A helical protein surface that mixes charged and oily side chains poses a double problem: a binder must cover the nonpolar patches without stranding the charges beside them. The target here was a transcription elongation factor GreA/GreB C-terminal domain-containing protein from Mucilaginibacter, and the binder was a nanobody. All structures and binding effects described here were computed, and none was measured.

Target sequence: MRTIPLILTKEEYKLLTDQYESVTTPVFNKQKLFQELKDAKIVGPQSMPLNVVSSNSDVLIWNINKNQTFSISIVAEDSPERGTNKIRVTDPIVVALLGYPAGAMTEWEMKDGINKFKVISVGQGRVDDALAGHHRS

Starting nanobody: QVQLVESGGALVQPGGSLRLSCAASGFTSNALYARWYRQAPGKEREWVAGMWVKVGRQSYEDSVKGRFTISRDDARNTVYLQMNSLKPEDTAVYYCNVGYGGDYWGQGTQVTVSS

Modelled complex:
Amino acid sequence: MRTIPLILTKEEYKLLTDQYESVTTPVFNKQKLFQELKDAKIVGPQSMPLNVVSSNSDVLIWNINKNQTFSISIVAEDSPERGTNKIRVTDPIVVALLGYPAGAMTEWEMKDGINKFKVISVGQGRVDDALAGHHRS
Amino acid sequence: QVQLVESGGALVQPGGSLRLSCAASGFTSNALYARWYRQAPGKEREWVAGMWVKVGRQSYEDSVKGRFTISRDDARNTVYLQMNSLKPEDTAVYYCNVGYGGDYWGQGTQVTVSS
Repeated sequence: MRTIPLILTKEEYKLLTDQYESVTTPVFNKQKLFQELKDAKIVGPQSMPLNVVSSNSDVLIWNINKNQTFSISIVAEDSPERGTNKIRVTDPIVVALLGYPAGAMTEWEMKDGINKFKVISVGQGRVDDALAGHHRS
Repeated sequence: QVQLVESGGALVQPGGSLRLSCAASGFTSNALYARWYRQAPGKEREWVAGMWVKVGRQSYEDSVKGRFTISRDDARNTVYLQMNSLKPEDTAVYYCNVGYGGDYWGQGTQVTVSS
């Protein structure tokens, strides 16, 4: 069965190819990245679908193996960490899900073994600075 | 069927230049990467240069950076390695490697740099 192509920006594609090349990336994850990146669709940031996990998304995730549901807010790789659910784009959970639409399921080898994840929902990240003609001093 | 044929290897003096070619049938469809590796006698095969086909991004091993350039010609379905300022330590068999539905390798082309 064919998988749905990932939808990625050029910067996100670079991030995933860096993960593919990393000597610390498990073989299972390298094999998945090979198939995903080979067929990936590259889009400009303004063309990113709203339901696709991107570098500024809020994501609700179900870890099926652990029967745990949790949310993360993805932040840029060089952004200062601000909160408990602010996750950098290089974190394994983000690498596992980047470019997937809501409803998708995928497997990823974490430090504790292969886990199956479902993307429950995707929302836009905060846009407070972009909207703020009226930010604090 | 994907087939890779390298060519362009030769004997050259230090400071000289060569351009290696890797001709592929079906190469441009669904390929993830194109890479050049080399293997000197008694050594392990080592990565030299690579390109991510979908976006054209290039990368190089430190000892060849600035001297070697990987490129691709879609019309000829060919990947190239331009090698300038050649040194004796560049002597090796050079291999083309393509990630295309599987991991494909050419048979290699000999480059010898000798004064």

Residues are numbered sequentially along each chain, not by an antibody scheme. Every mutation was in the binder, whose three binding loops are CDR1, CDR2 and CDR3.

In round 1, introducing Tyr33Trp + Gly99Leu + Gly101Asp brought a predicted decline in binding. Tyr33 in CDR1 had rested against the target's Tyr20 and Phe34, while both CDR3 glycines had only grazed the surface. All three replacements added bulk, but the variant could not be placed reliably, so the cause remained unclear.

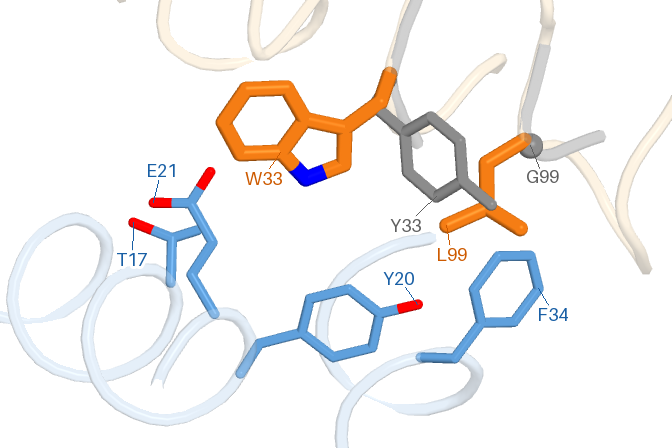
Tyr33Trp and Gly99Leu overlaid on the earlier pose near target Thr17, Tyr20, Glu21 and Phe34, with old side chains gray, new ones orange and target residues blue. Dashes in these pictures mark polar contacts in a single prediction; some don't hold up in repeat predictions, and the text doesn't count them.

With Trp52Phe + Val53Pro + Gly99Leu + Tyr100Leu, round 2 gave a complex predicted to be much less stable. Trp52 in CDR2 had covered the target's Thr17, Tyr20 and Glu21, whereas Val53 had no lasting contact. Proline may have distorted the loop, but no dependable pose emerged, and the starting design was kept.

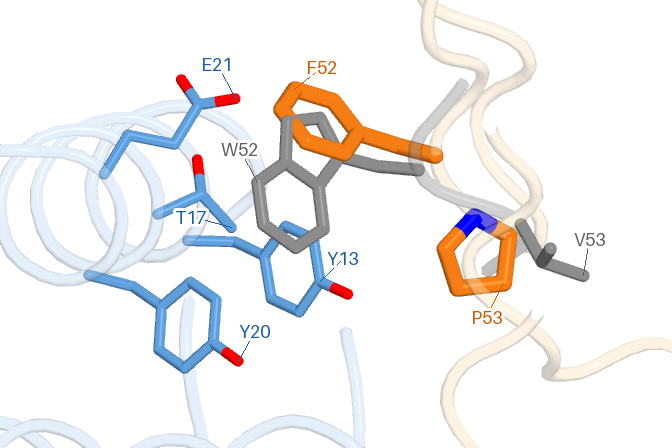
Trp52Phe and Val53Pro overlaid on the earlier pose near target Tyr13, Thr17, Tyr20 and Glu21.

For Trp52Tyr + Arg57Asp + Gly99Leu in round 3, the computed verdict was improved binding. In CDR2, Arg57 had lain against the target's Lys14, a like charge, while hydrogen bonding to Thr17. Asp57 instead formed salt bridges with the target's Lys10 and Lys14, though it sat near Glu11. The pose shifted: Tyr52 hydrogen bonded to the target's Asp18, and Leu99 settled against its Tyr20 and Glu21. Better charge matching plausibly helped, although no mutation was tested alone. This became the best design so far.

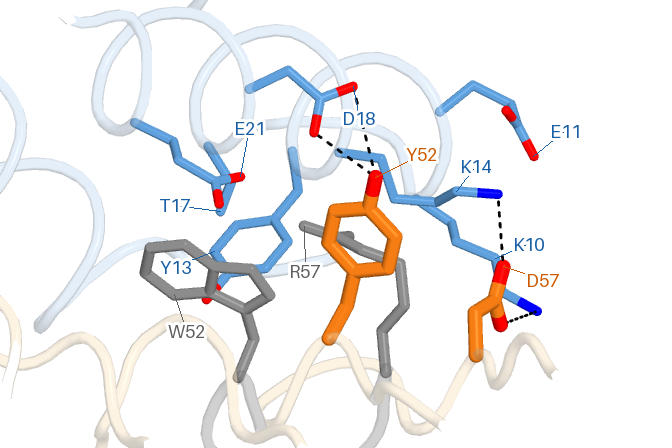
Trp52Tyr and Arg57Asp with target Lys10, Glu11, Lys14, Thr17 and Asp18.

Carrying Leu32Met + Tyr33Ala + Tyr52Ala + Leu99Val, the round 4 binder was expected to fall far short of the best design so far. The alanines removed two aromatic rings, including the one that had lain on the target's Lys14, Thr17 and Asp18. Lost packing was a likely cause, though the modelled placement was too uncertain to confirm it.

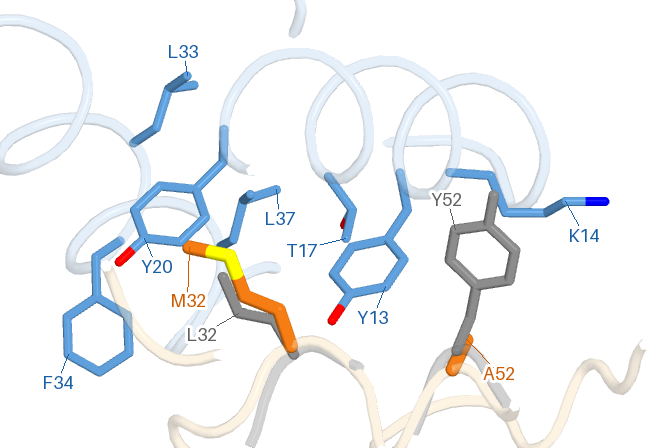
Leu32Met and Tyr52Ala overlaid on the earlier pose near target Lys14, Thr17, Tyr20, Phe34 and Leu37.

Round 5 examined Tyr33Arg + Tyr52Phe, and the prediction was greatly enhanced binding. Tyr33 had scarcely reached the target's Glu21, but Arg33 formed salt bridges with both Asp18 and Glu21 and leaned on Thr17. Phe52 gave up the hydrogen bond to the target's Asp18 and packed against Tyr13, Lys14 and Thr17. The pair appeared to divide the work, with a cation serving the acids and a ring covering the neighboring helix surface. Both were carried forward.

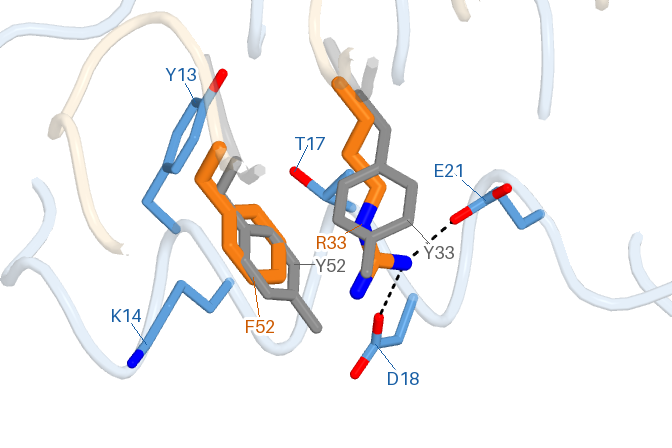
Tyr52Phe and Tyr33Arg with target Tyr13, Lys14, Thr17, Asp18 and Glu21.

Next came Thr28Ile + Val55Ile + Gln58Ile + Tyr100Leu in round 6, which helped predicted binding. Ile55 in CDR2 kept valine's contacts with the target's Lys10, Tyr13 and Ile42 and added Lys14, whose hydrocarbon stem can pack against an oily side chain. Leu100 replaced tyrosine on the target's Phe34. Binder positions 28 and 58 made no consistent contact before or after, leaving their contribution unknown. All four mutations entered the best design so far.

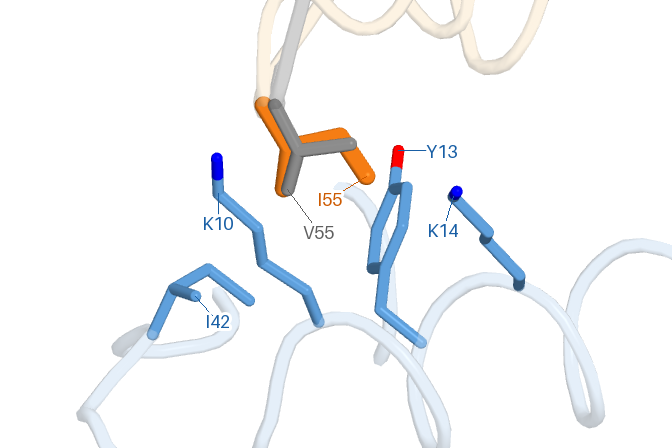
Val55Ile with target Lys10, Tyr13, Lys14 and Ile42.

Introducing Leu32Met + Lys54Met + Leu99Ile + Gly102Phe in round 7 produced a steep decline in predicted binding. Lys54 in CDR2 had hydrogen bonded to the backbone of the target's Lys38 and Ala40, at the end of a helix. Methionine, lacking an amino group, kept only the packing on Tyr13 and Ile42. Met32 lost the target's Phe34, and Phe102 lost glycine's backbone hydrogen bond to its Tyr20. New contacts with the target's Arg136 evidently did not compensate.

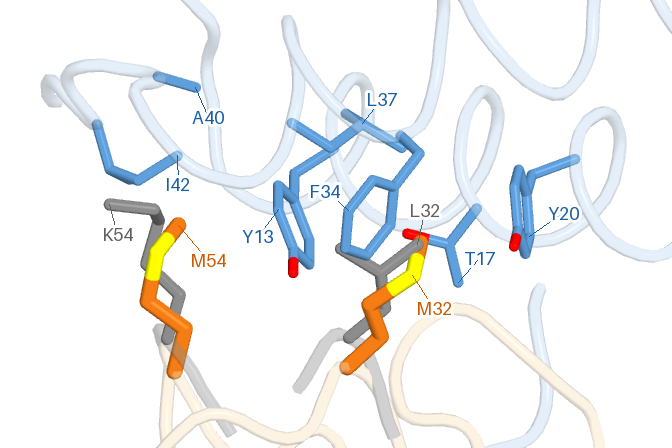
Lys54Met and Leu32Met with target Tyr13, Tyr20, Phe34, Leu37, Ala40 and Ile42.

Once the binder acquired Lys54Arg + Leu99His + Gly102Ser in round 8, the modelled complex was far less stable. Arg54 hydrogen bonded to the target backbone at Leu37, Lys38 and Ala40 but no longer packed on Tyr13 or Ile42. Set beside the methionine variant, this suggested that lysine supplied both packing and bonding. His99 also lost the target's Glu21, and Ser102 lost contact altogether.

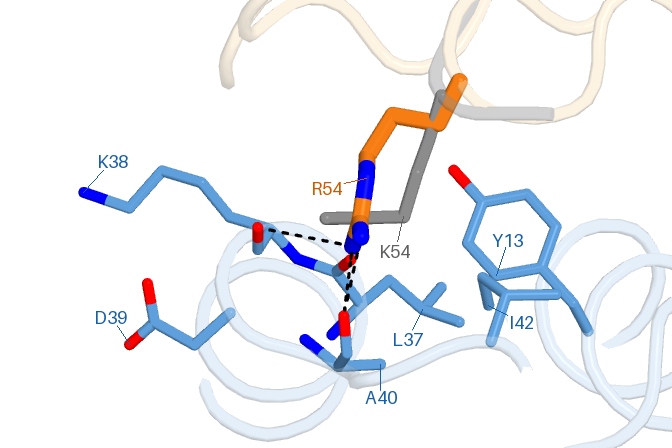
Lys54Arg with target Tyr13, Leu37, Lys38, Ala40 and Ile42.

The computed verdict on Arg33Phe + Leu100Ser + Gly101Asp in round 9 was much worse binding. Phe33 still touched the target's Thr17 but could not form salt bridges with Asp18 and Glu21. Ser100 traded packing on the target's Phe34 for a backbone hydrogen bond to Tyr20. Asp101 met that phenylalanine instead, probably a poor partner for a carboxylate.

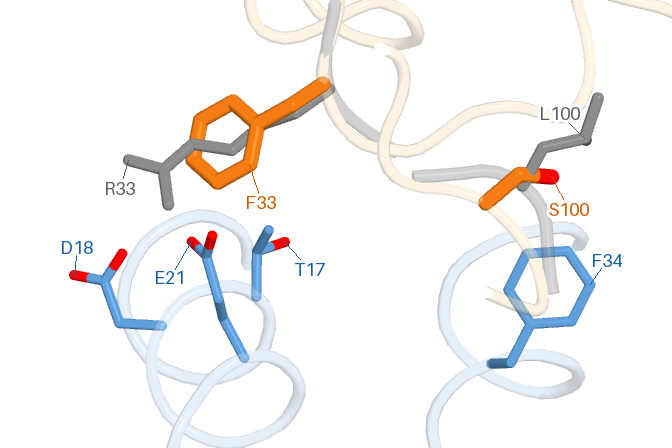
Arg33Phe and Leu100Ser with target Thr17, Asp18, Glu21 and Phe34.

With Leu32Val + Arg35Gln + Leu99Thr included, the round 10 binder was predicted to trail the best design so far by a wide margin. Leu32 in CDR1 had spanned the target's Tyr20, Phe34 and Leu37, and the shorter valine missed Leu37. Neutral Gln35 gave up arginine's salt bridge to the target's Glu21. Thr99 hydrogen bonded to that glutamate, apparently too little to offset the losses.

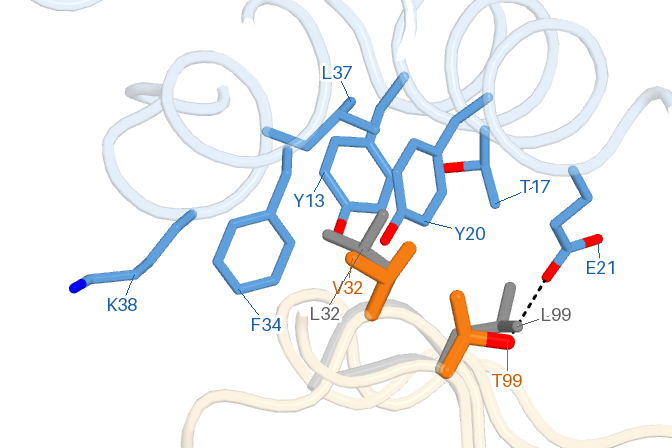
Leu32Val and Leu99Thr with target Thr17, Tyr20, Glu21, Phe34 and Leu37.

Round 11 looked at Asn30Leu + Phe52Ala + Gly102Ile, and predicted binding was sharply reduced. Ala52 retained none of the ring's contacts with the target's Tyr13, Lys14 and Thr17. Leu30 lost asparagine's contact with the target's Lys38, and Ile102 only brushed Tyr20. Each mutation removed an interaction, so the blame could not be apportioned.

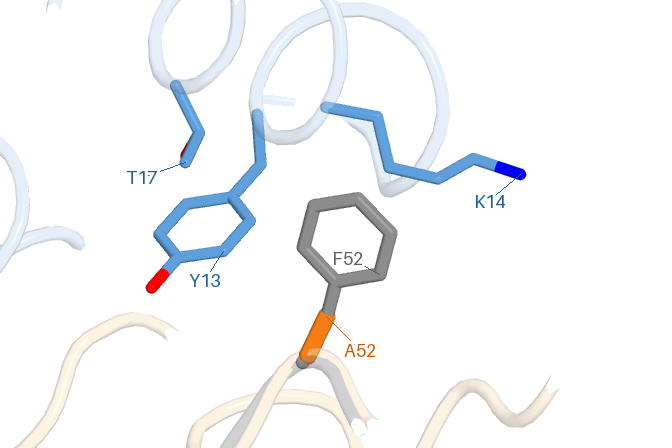
Phe52Ala with target Tyr13, Lys14 and Thr17.

Round 12 turned to Leu32Val + Ile55Met + Leu99Val, which hurt predicted binding badly. Val32 lost the target's Tyr20 and Leu37 while picking up Thr17, and Met55 lost its Ile42. Val99 kept leucine's partners. All three replacements were nonpolar, which suggested that shape and reach mattered as well as oiliness.

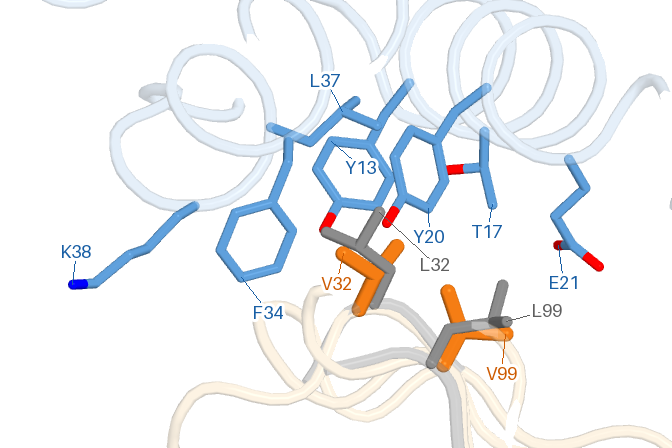
Leu32Val and Leu99Val with target Thr17, Tyr20, Glu21, Phe34 and Leu37.

Introducing Asn30Lys + Phe52Arg + Ile55Tyr in round 13 led to a large predicted drop in binding. The first two mutations put positive charges at positions that had touched the target's Lys38 and Lys14, and the third enlarged a well-packed side chain. Repulsion and crowding were plausible, but there was no trustworthy pose in which to check them.

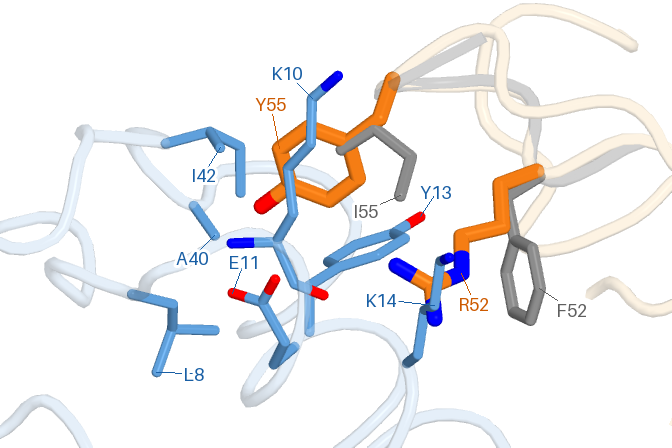
Ile55Tyr and Phe52Arg overlaid on the earlier pose near target Lys10, Tyr13, Lys14 and Ile42.

Given Arg33Thr + Arg35Glu + Phe52Leu in round 14, the complex was expected to be far less stable. Both arginines that had paired with the target's Asp18 and Glu21 were gone, one replaced by an acid, and the ring at binder position 52 went too. The variant's position was unresolved, so a charge mismatch remained an inference.

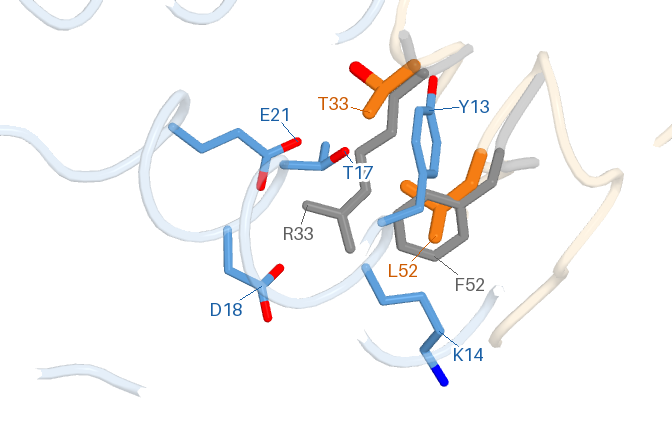
Phe52Leu and Arg33Thr with target Tyr13, Lys14, Thr17, Asp18 and Glu21.

For Ala31Pro + Asp57Arg + Leu99Glu + Gly101Asp in round 15, the computed verdict was worsened binding. Restoring Arg57 removed the salt bridges to the target's Lys10 and Lys14 and returned a like charge beside Lys14. The arginine did reach the target's Asp18 and Glu21, but the binder's Arg33 lost its bridge to Asp18, as though the two competed. Glu99 exchanged leucine's packing for a hydrogen bond to the target's Tyr20.

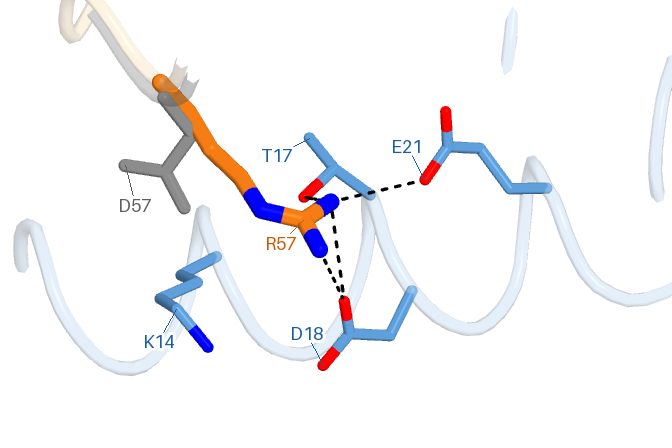
Asp57Arg with target Lys14, Thr17, Asp18 and Glu21, the earlier binder overlaid on the new pose.

With Arg35Tyr + Gly101Ser, the round 16 binder was predicted to lag far behind the best design so far. Ser101 gained packing on the target's Phe34 and a backbone hydrogen bond to Tyr20. Tyr35, however, held no contact in place of the salt bridge to the target's Glu21, and the binder's Arg33 slipped from Thr17 and Asp18. The two arginines may have worked as a unit.

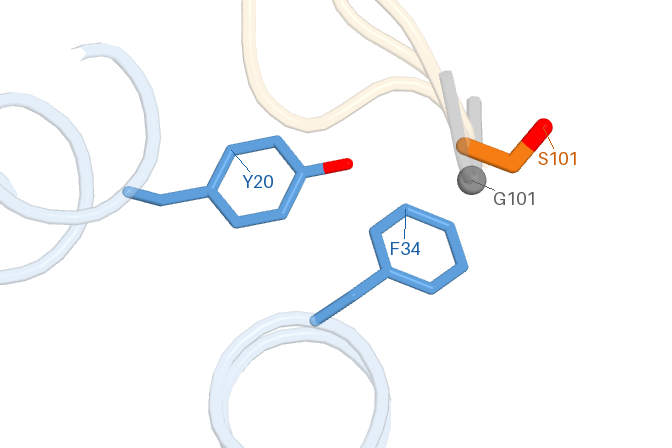
Gly101Ser with target Tyr20 and Phe34.

Round 17 examined Arg33Tyr + Arg35Tyr + Leu100Tyr, and the prediction was greatly reduced binding, with no reliable pose. The binder's Tyr100 had been tolerated against the target's Phe34 in earlier designs. Suspicion therefore fell on the lost arginines, since tyrosine offers no positive charge to the target's Asp18 and Glu21.

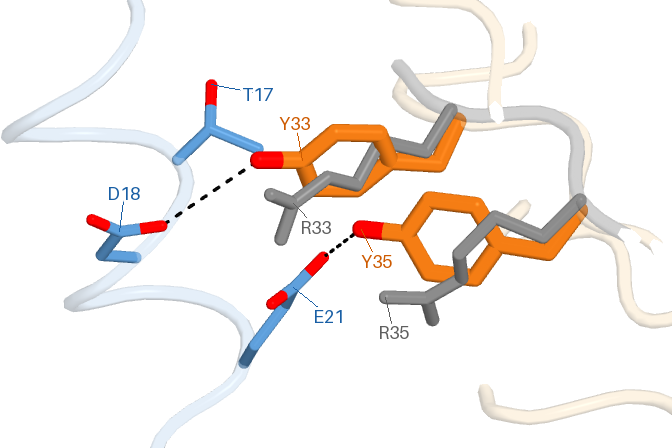
Arg33Tyr and Arg35Tyr with target Thr17, Asp18 and Glu21.

Round 18 took up Lys54Pro + Leu99His + Leu100Tyr + Gly102Tyr, which severely harmed predicted binding. Proline could not donate lysine's hydrogen bonds to the backbone of the target's Lys38 and Ala40, and three rings replaced the CDR3 residues that had met its Tyr20, Glu21 and Phe34. The modelled arrangement was too uncertain to separate these effects.

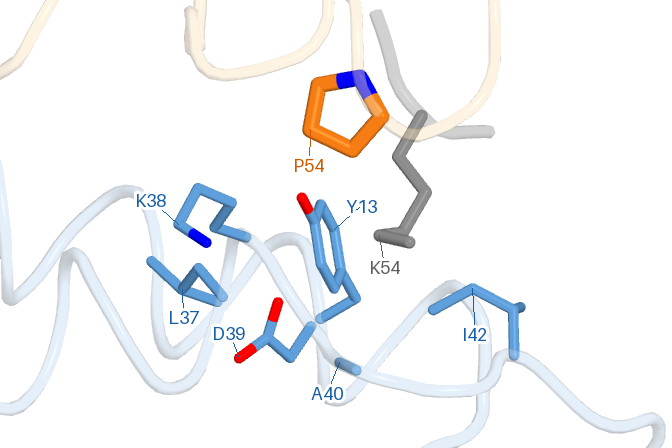
Lys54Pro overlaid on the earlier pose near target Tyr13, Lys38, Ala40 and Ile42.

The best design overall was that of round 6, with a confidently modelled interface and much better predicted binding than the start. It carried Thr28Ile + Tyr33Arg + Trp52Phe + Val55Ile + Arg57Asp + Gln58Ile + Gly99Leu + Tyr100Leu.

Final nanobody: QVQLVESGGALVQPGGSLRLSCAASGFISNALRARWYRQAPGKEREWVAGMFVKIGDISYEDSVKGRFTISRDDARNTVYLQMNSLKPEDTAVYYCNVLLGGDYWGQGTQVTVSS

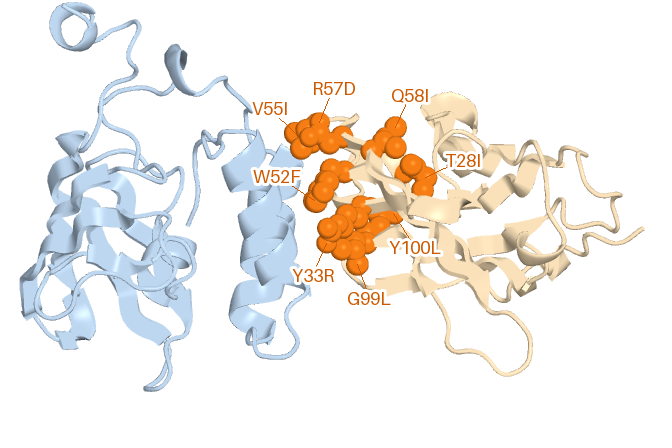
The final complex, with the target pale blue, the binder pale orange and side chains that differ from the start as orange spheres.

The predictions favored a binder that matched each charged patch: arginines at 33 and 35 for the target's Asp18 and Glu21, and aspartate at 57 for its Lys10 and Lys14. They favored phenylalanine at 52 and isoleucine at 55 around the target's Tyr13, and leucines at 32, 99 and 100 around its Tyr20, Phe34 and Leu37. Lysine at binder position 54 supplied both packing and hydrogen bonds to the target backbone, Asn30 touched the target's Lys38, and Gly102 bonded through its backbone to the target's Tyr20.

The changes to avoid, according to these predictions, were removing either arginine, placing cations beside the target's lysines, stripping the ring from position 52, shortening the leucines at 32 and 99, and replacing Lys54 or Gly102. Because mutations always came in groups, these preferences were firmer as a pattern than for any single residue.